# Reshaping a minibinder's interface with a DUF1795 protein

The target is a DUF1795 domain-containing protein from Paenibacillaceae: MEHMDEKIIAMLQEQDEKKDEQGPEAQAEKTQEPDHKWAYDLQKSLIKIDGEMISFSERSLLDEKIRIPMPKSFTPMTSEMAALKYPSERRPTLIFTNSSASINLAINHTQNRLTDAEMEEFTAVMVQLLRKTQKLLQWHGDGVKEINGKPIGYCEFLTPAYNVNLYNFMFFTELDGKALLCTFNCTEDEMEDWRLVARGMMESLVIHNDQKGGEEE

The starting design is a 64-residue minibinder: MSKSLYKGLIMRTEENKDNARIKFFDEDDELVADLIIPKKFVEGIFDEIIEMFLESLEERAKKR

Predicted complex (target, then binder):
């Protein structure tokens, strides 16, 4: 079911970013190398994807409660486009997209209570819900990773769409005692590289909780 | 055990000490889904997360 080791290593071709980092600030780029096998390192200023150099920058969102990298070219989805692509009144209000709207990142701070200690159990419930209620073409994996001392749950799956299949990477963690839900999707044709970007977004996510004795406002 | 309608399905819920078991049946009384969820997650997951996922992920992507 999960076969992330050989495919990730083969697709990565890790020397691309190291060769292009000849700038004056680049001499400290060499810290540790094991993480790029699973995901792109989005701390780098430029990443080569599908023959193009894509610039990444960190965004501060939800009143500076989270920081997450994404391509500089991603823009907030317009209200008209959001209503068309997400017709529900429960749609996420924070959606970023590329110019063709083929690649999307939606961020939703839900009202669902969640603690870090519950992450394994919560992830299992999310997997059960998705596998039992959704039309899935493929299940690419799920799990919980500890990132900067914080557990983050995720799952990856392929779904059918209008004349194309969609790759979905969903990850979730606790923010202020409630579930923060992040959903990345792209087309299947974009999956080879953009799956590594989505995983890199999860690994670079920074959460700033209000840890003042159980803040509940 | 209680019964209600949800999205055109008959929903039957049964609880024990730790879990809720939620079954969905179609119009022909055929079982279409059988979920086992810890009670502490039932209200949050069923009311908000499922609704968003059914609409945001599947509705736009469906095709014949």
């Amino acid at each position: 079911m999960e076969h992330m080791d050989e495919k990730i290593i083969a697709m990565l071709q890790e020397q691309d970013e190291k060769k292009d980092e000849q700038g004056p600030e680049a001499q400290a780029e060499k810290t540790q190398e094991p993480d790029h096998k699973w995901a792109y390192d989005l701390q780098k200023s430029l990443i080569k994807i599908d023959g193009e150099m894509i610039s990444f920058s960190e965004r501060s969102l939800l009143d500076e409660k989270i920081r997450i990298p994404m391509p500089k070219s991603f823009t907030p989805m317009t209200s008209e486009m959001a209503a068309l692509k997400y017709p529900s009144e429960r749609r996420p209000t924070l959606i970023f997209t590329n110019s063709s709207a083929s690649i999307n990142l939606a961020i939703n701070h839900t009202q669902n209570r969640l603690t870090d200690a519950e992450m394994e159990e919560f992830t299992a419930v999310m997997v059960q819900l998705l596998r039992k209620t959704q039309k899935l073409l493929q299940w690419h994996g799920d799990g919980v990773k500890e990132i900067n001392g914080k557990p983050i749950g995720y799952c990856e799956f392929l779904t059918p769409a209008y004349n194309v299949n969609l790759y979905n990477f969903m990850f979730f963690t606790e923010l202020d005692g409630k579930a923060l839900l992040c959903t990345f999707n792209c087309t299947e044709d974009e999956m080879e590289d953009w799956r590594l970007v989505a995983r890199g977004m999860m690994e670079s996510l920074v959460i700033h909780n209000d840890q003042k004795g159980g803040e509940e406002e | 055990m209680s019964k209600s309608l949800y999205k055109g399905l008959i929903m039957r819920t049964e609880e024990n000490k730790d879990n809720a078991r939620i079954k969905f049946f179609d119009e022909d009384d055929e079982l279409v889904a059988d979920l086992i969820i810890p009670k502490k997650f039932v209200e949050g997951i069923f009311d908000e997360i499922i609704e968003m996922f059914l609409e945001s992920l599947e509705e736009r992507a469906k095709k014949r």

The site centres on a helical stretch of the target. F122, V125, M126, L129 and L130 form a hydrophobic surface, flanked by acidic E118 and E121 at one end and K132 and T133 at the other. Strand residues M170 and L181 extend it, and loops around R90, N112 and Q134 supply polar partners.

The binder presents its fourth strand, including D34 to P38, and the helix that follows, with F41, I49 and F53 against the hydrophobic surface. Throughout, residues numbered up to 64 are the binder's, and higher numbers are the target's. All structures and binding effects here come from computational models, not measurements. Each round makes replacements in the baseline, the best design so far.

## Round 1: D34→K + F53→L

If the binder undergoes D34→K + F53→L, its complex with the target is predicted to form less readily. In the baseline, D34 makes a backbone hydrogen bond to target K132, and F53 rests against M126 and L130. The variant cannot be placed reliably, so either the charge reversal or the smaller hydrophobic side chain could be responsible.

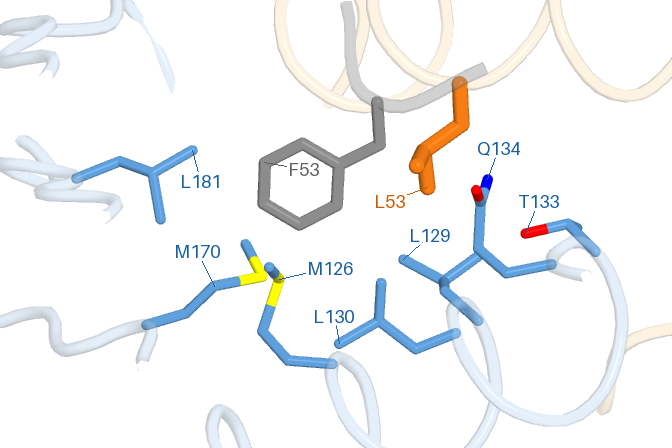
F53→L near target M126, L129 and L130, with the old side chain gray, the new one orange and target residues blue. Dashes in these pictures mark polar contacts in a single prediction; the text follows the consensus of the predictions, so the two can differ.

## Round 2: A33→D + D34→E

What is modeled here is A33→D + D34→E, and it appears to impair binding. Both positions lie on the strand beside target K132, which A33 only grazes. Extra acid near a lysine might seem attractive, but no dependable binding arrangement emerges to show what the new side chains do.

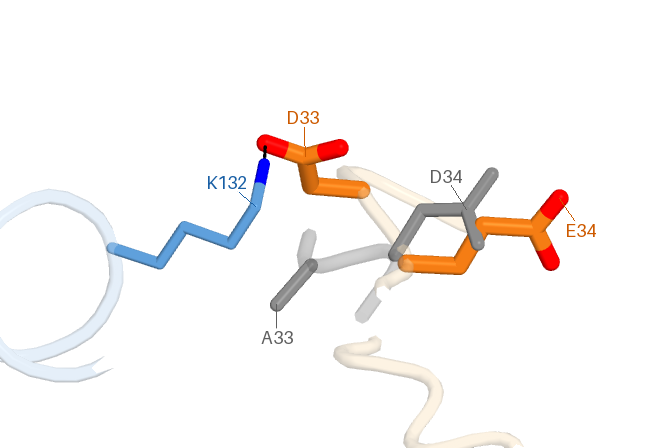
A33→D + D34→E beside target K132.

## Round 3: I45→M + E51→P

Binding is examined for the I45→M + E51→P variant, and the predicted result is a gain over the baseline. In the helix, I45 leans on target L129, whereas M45 reaches F122 and V125 and makes a backbone hydrogen bond to N112. P51 sits against R90, as the glutamate does. Binder E48 also gains packing with Q111, M52 with L181, and F53 a backbone hydrogen bond to Q134.

The flexible, unbranched methionine plausibly fits this surface better, though its effect cannot be separated from the proline's. Both replacements enter the baseline.

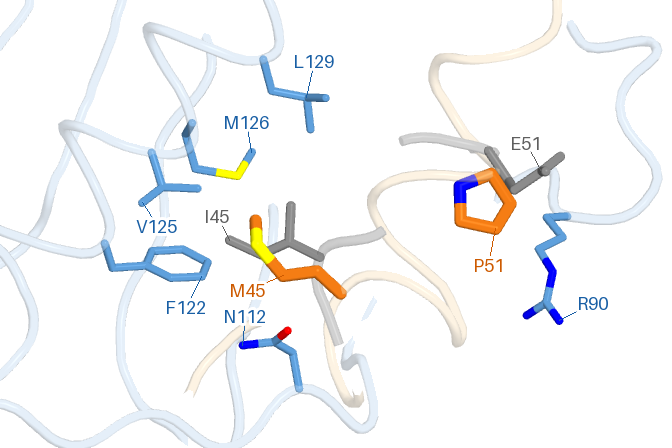
I45→M + E51→P with target R90, N112, F122 and V125.

## Round 4: D34→N + L35→P

With D34→N + L35→P, the complex is expected to form less readily. N34 loses the backbone hydrogen bond to target K132, and P35 keeps the leucine's contact with L129 but not K132. Binder P38 also leaves E121, and F53 leaves M126. Proline lacks an amide hydrogen and generally suits strands poorly, so it may disturb this edge of the interface.

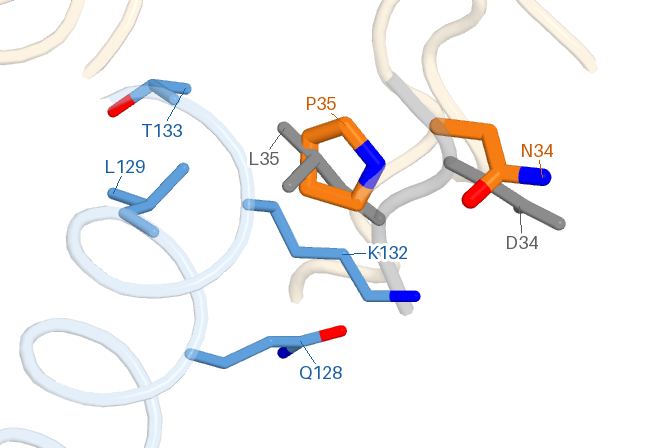
D34→N + L35→P near target Q128, L129 and K132.

## Round 5: E55→D + K63→E

Modeling E55→D + K63→E suggests that binding is essentially unaffected. The shorter D55 still meets target S88, while E63 brushes K135 where the lysine has no steady partner. Binder M52 loses L181, and S56 its hydrogen bond to the T133 backbone, at little apparent net cost. The baseline stays.

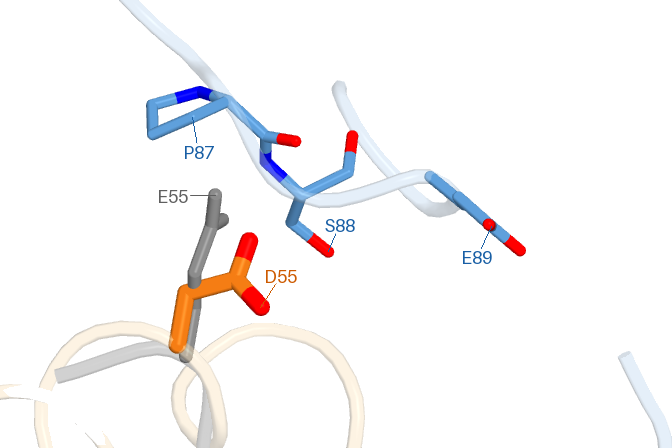
E55→D beside target P87, S88 and E89, with the old binder superposed on the new pose.

## Round 6: E48→L + E55→F

For E48→L + E55→F, the computed result is a large loss of binding relative to the baseline. E48 lies along target T110 and Q111, hydrogen-bonding to the Q111 backbone. Leucine's side chain cannot make that bond and instead reaches F122, M126 and L181, while F55 leaves S88 for Y86 and N185. The binder shifts, and its I49 loses N112 and F122. The new hydrophobic contacts seem to displace a more favorable arrangement.

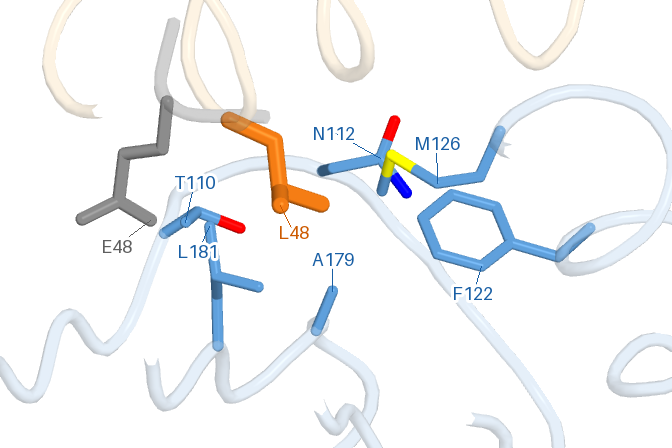
E48→L among target T110, F122, M126 and L181, with the old binder superposed on the new pose.

## Round 7: M52→Q + E55→D

If the binder takes M52→Q + E55→D, the complex is predicted to form about as readily. Position 52 trades hydrophobic contact with target L181 for packing against R90 and a hydrogen bond to its backbone, while D55 only skims P87 and S88. The polar interaction may offset what is lost, but neither replacement is kept.

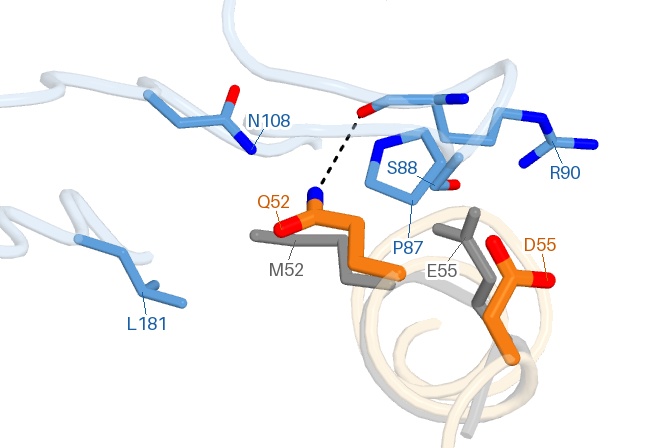
M52→Q + E55→D with target P87, S88, R90 and L181.

## Round 8: M45→I + S56→N

The modeled change is M45→I + S56→N, and it appears to weaken binding. Restoring isoleucine preserves the backbone hydrogen bond to target N112 but gives up F122 and V125. N56 still bonds to Q134, though without the serine's bond to the T133 backbone. This fits a preference for methionine at 45, without isolating it.

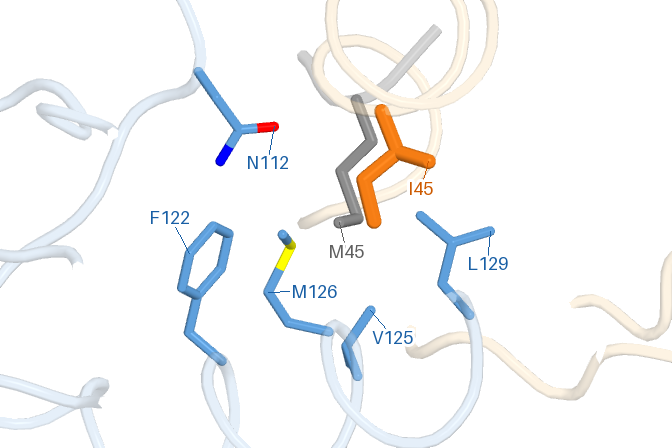
M45→I near target N112, F122 and V125.

## Round 9: I50→M + F53→N

Examining I50→M + F53→N gives a predicted loss of binding against the baseline. F53 spans target M126, L129, L130 and M170, of which the small, polar asparagine retains only M170. M50 keeps L129 and adds Q134, but the binder shifts and its I36 loses the backbone hydrogen bond to Q128. As in round 1, removing the aromatic ring is a likely cost.

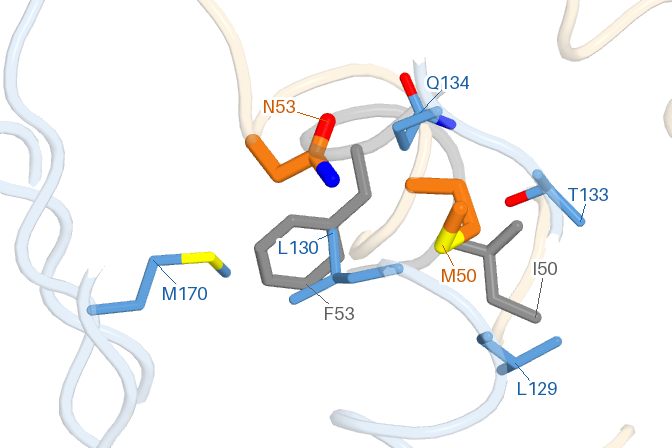
I50→M + F53→N near target L129, L130 and M170, with the old binder superposed on the new pose.

## Round 10: D47→E + L57→W

Given D47→E + L57→W, the complex is expected to form less readily. L57 lies against target T133, whereas W57 turns up at the other end of the site, among E118, E121, F122 and V125. E47 loses the backbone hydrogen bond to R90. This is a different binding mode, perhaps because tryptophan competes for the patch that binder F41 normally occupies.

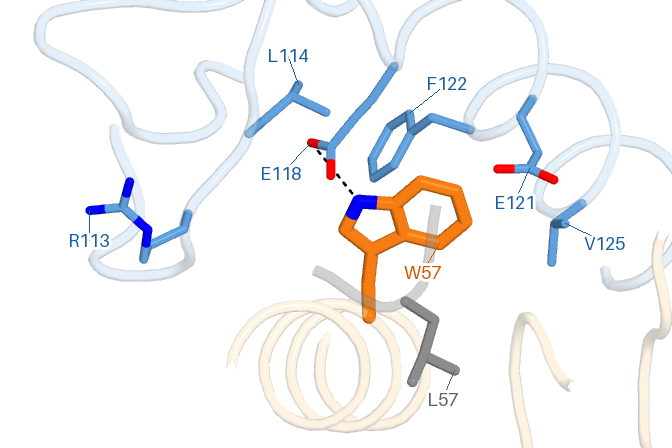
L57→W with target E118, E121, F122 and V125, with the old binder superposed on the new pose.

## Round 11: F41→T + E55→T

Here the model carries F41→T + E55→T, and binding appears severely impaired. F41 covers target F122 and V125 and lies against E118 and E121, while E55 meets S88. Neither threonine holds a steady contact, and binder K40 loses its salt bridges. The ring may both bury hydrophobic surface and help position the neighboring lysine.

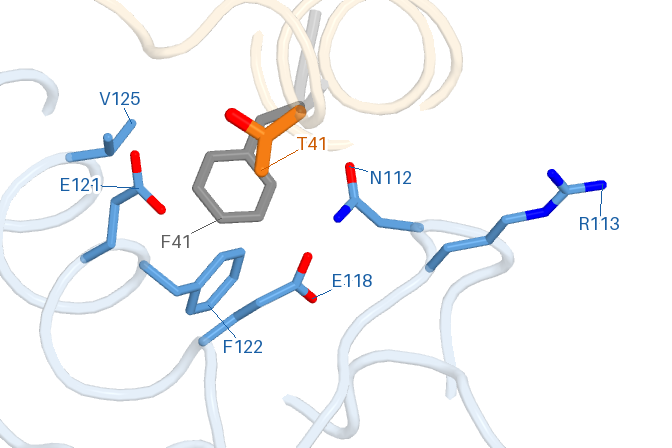
F41→T facing target E118, E121, F122 and V125.

## Round 12: F41→K + E55→I

Binding is computed for F41→K + E55→I, and the result falls far below the baseline. Lysine could in principle pair with target E118 or E121, but the variant finds no convincing placement. With no new contacts to inspect, the tentative reading is that charge cannot substitute for the ring's packing against F122 and V125.

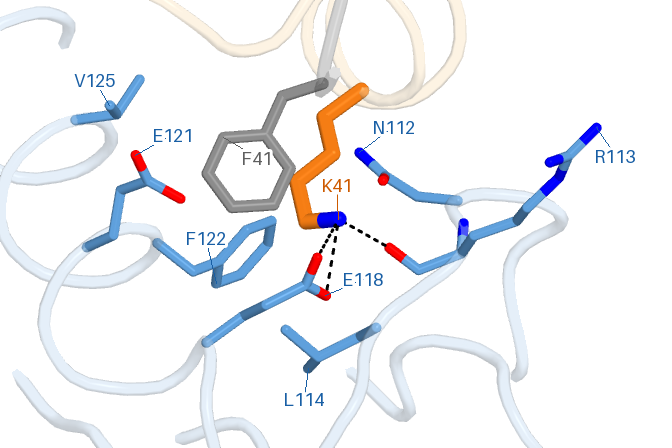
F41→K near target E118, E121, F122 and V125.

## Round 13: V32→D + K40→E

If the binder undergoes V32→D + K40→E, the complex is predicted to form far less readily. V32, on the strand, has only glancing contact with target K132, but K40 forms salt bridges with E118 and E121. The variant's position is uncertain. Repulsion between glutamates is the natural suspect, although aspartate could also destabilize the strand.

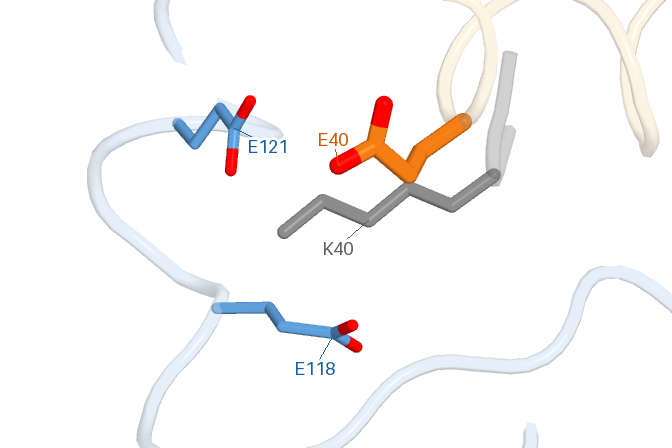
K40→E beside target E118 and E121, with the variant superposed on the earlier design's pose.

## Round 14: F41→Y + M45→G

What is modeled next is F41→Y + M45→G, and it appears to impair binding. Tyrosine keeps most of the ring's packing and adds a hydrogen bond to target E121. Glycine, however, has no side chain to offer F122 and V125, and tends to destabilize helices. The binder shifts, and its I49 also loses F122.

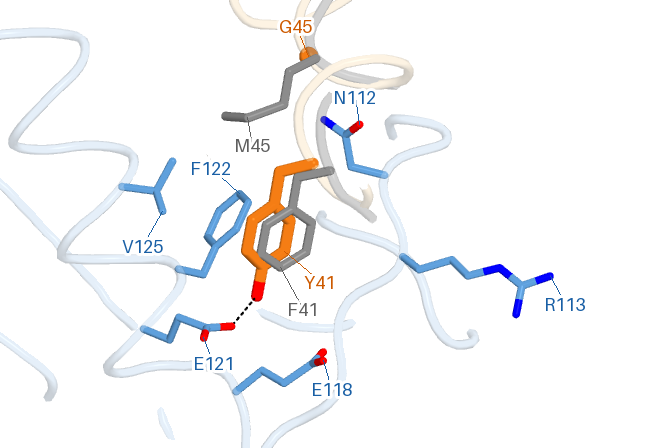
F41→Y + M45→G near target N112, E121, F122 and V125, with the old binder superposed on the new pose.

## Round 15: F41→Y + M45→I

For F41→Y + M45→I, predicted binding shows a loss relative to the baseline. Y41 again bonds to target E121, while I45 makes only marginal contact with N112, V125 and L129. Each variant that gives up M45 loses that position's packing with F122 and V125, suggesting a common cause, though tyrosine may carry its own cost.

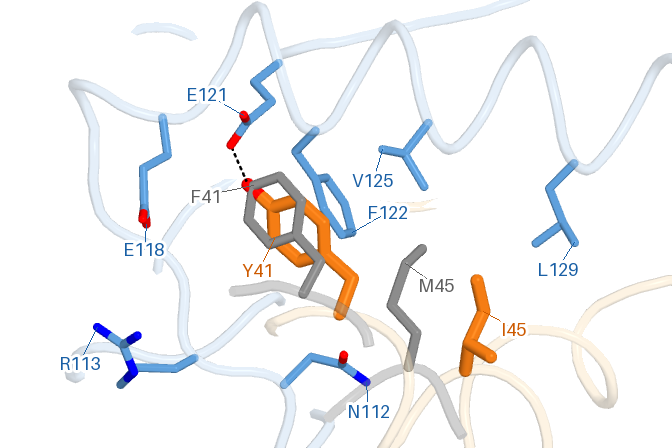
F41→Y + M45→I with target N112, E121, V125 and L129.

## Round 16: F46→K + D47→S

With F46→K + D47→S, the complex is expected to form far more readily. Neither residue at helix position 46 steadily touches the target, and S47 keeps the aspartate's backbone hydrogen bond to target R90. Elsewhere, binder L35 gains Q128 and L57 forms a backbone-to-backbone hydrogen bond with T133, while F53 and S56 give up some interactions.

These contacts do not explain so large a gain. Replacing a possibly exposed phenylalanine may help, as may a more positive charge near an acidic site. Both replacements enter the baseline.

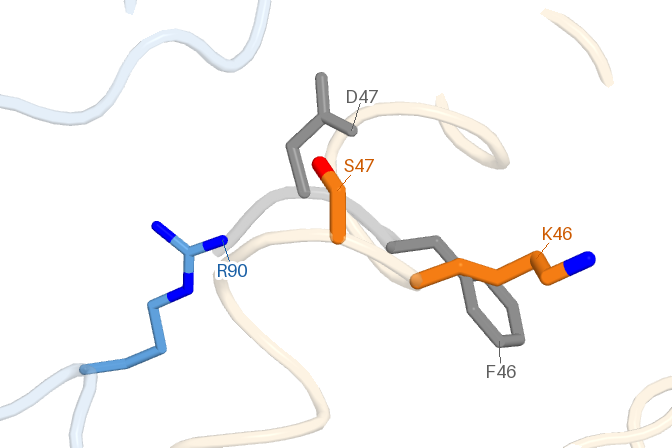
F46→K + D47→S with target R90.

## Round 17: E55→D + R60→F

Modeling E55→D + R60→F points to weaker binding. In the new baseline, R60 hydrogen-bonds to the backbone of target K132 and lies against Q134. Phenylalanine contacts K135 instead, and D55 loosens the contact with P87. The bond between binder L57 and T133 also disappears. Since D55 is tolerated in rounds 5 and 7, suspicion falls on losing the arginine.

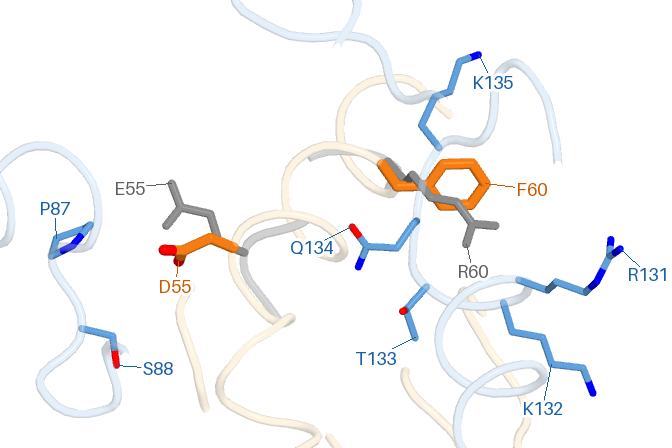
E55→D + R60→F near target P87, K132, Q134 and K135.

## Round 18: D34→E + R60→F

Binding is examined for D34→E + R60→F, and the predicted result is a loss against the baseline. E34 preserves the backbone hydrogen bond to target K132, but F60 finds no lasting partner. Binder I49 loses L181, I50 loses L129, and L57 again loses its bond to T133. The repetition suggests that R60 helps secure this end of the helix.

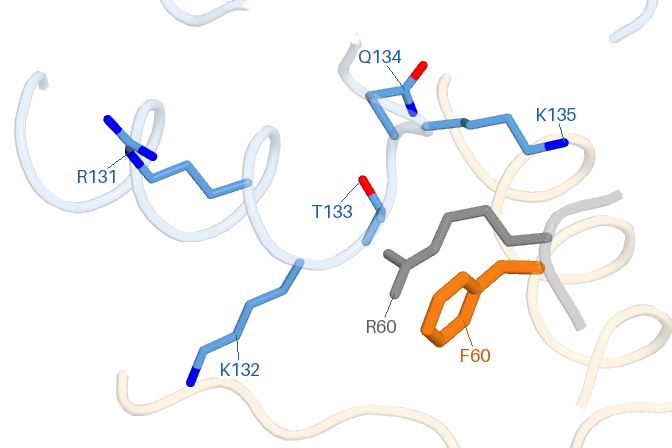
R60→F beside target K132, T133 and Q134.

## What the predictions favor for this target

The best design comes from round 16. It carries I45→M + F46→K + D47→S + E51→P, has a confidently modeled interface, and is predicted to bind far better than the start.

Its sequence is: MSKSLYKGLIMRTEENKDNARIKFFDEDDELVADLIIPKKFVEGMKSEIIPMFLESLEERAKKR

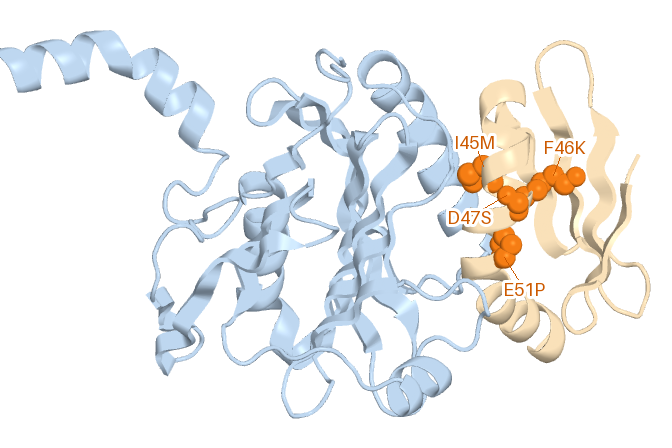
The whole final complex, with the target pale blue, the binder pale orange and side chains that differ from the start as orange spheres.

The predictions favor a binder helix with a well-fitted hydrophobic face: phenylalanine at 41 over target F122 and V125, flexible methionine at 45 beside V125, and phenylalanine at 53 against L129, L130 and M170. Binder I49 and I50 fill the space between, while the strand at 34 to 36 adds backbone hydrogen bonds to target K132 and Q128.

Around that core, they favor a positive side chain at 40 for target E118 and E121, glutamate at 48 for the Q111 backbone, and arginine at 60 for the K132 backbone. Binder K46 and S47 are favored as a pair, as is P51 alongside M45. Positions 52, 55 and 63 tolerate some polar replacements. Because every replacement comes with a partner, these individual preferences remain inferences.

The models disfavor shrinking the aromatic residues, putting acid at 40, introducing proline into the strand, and adding hydrophobic groups at 48, 55 or 57 that may draw the binder out of place.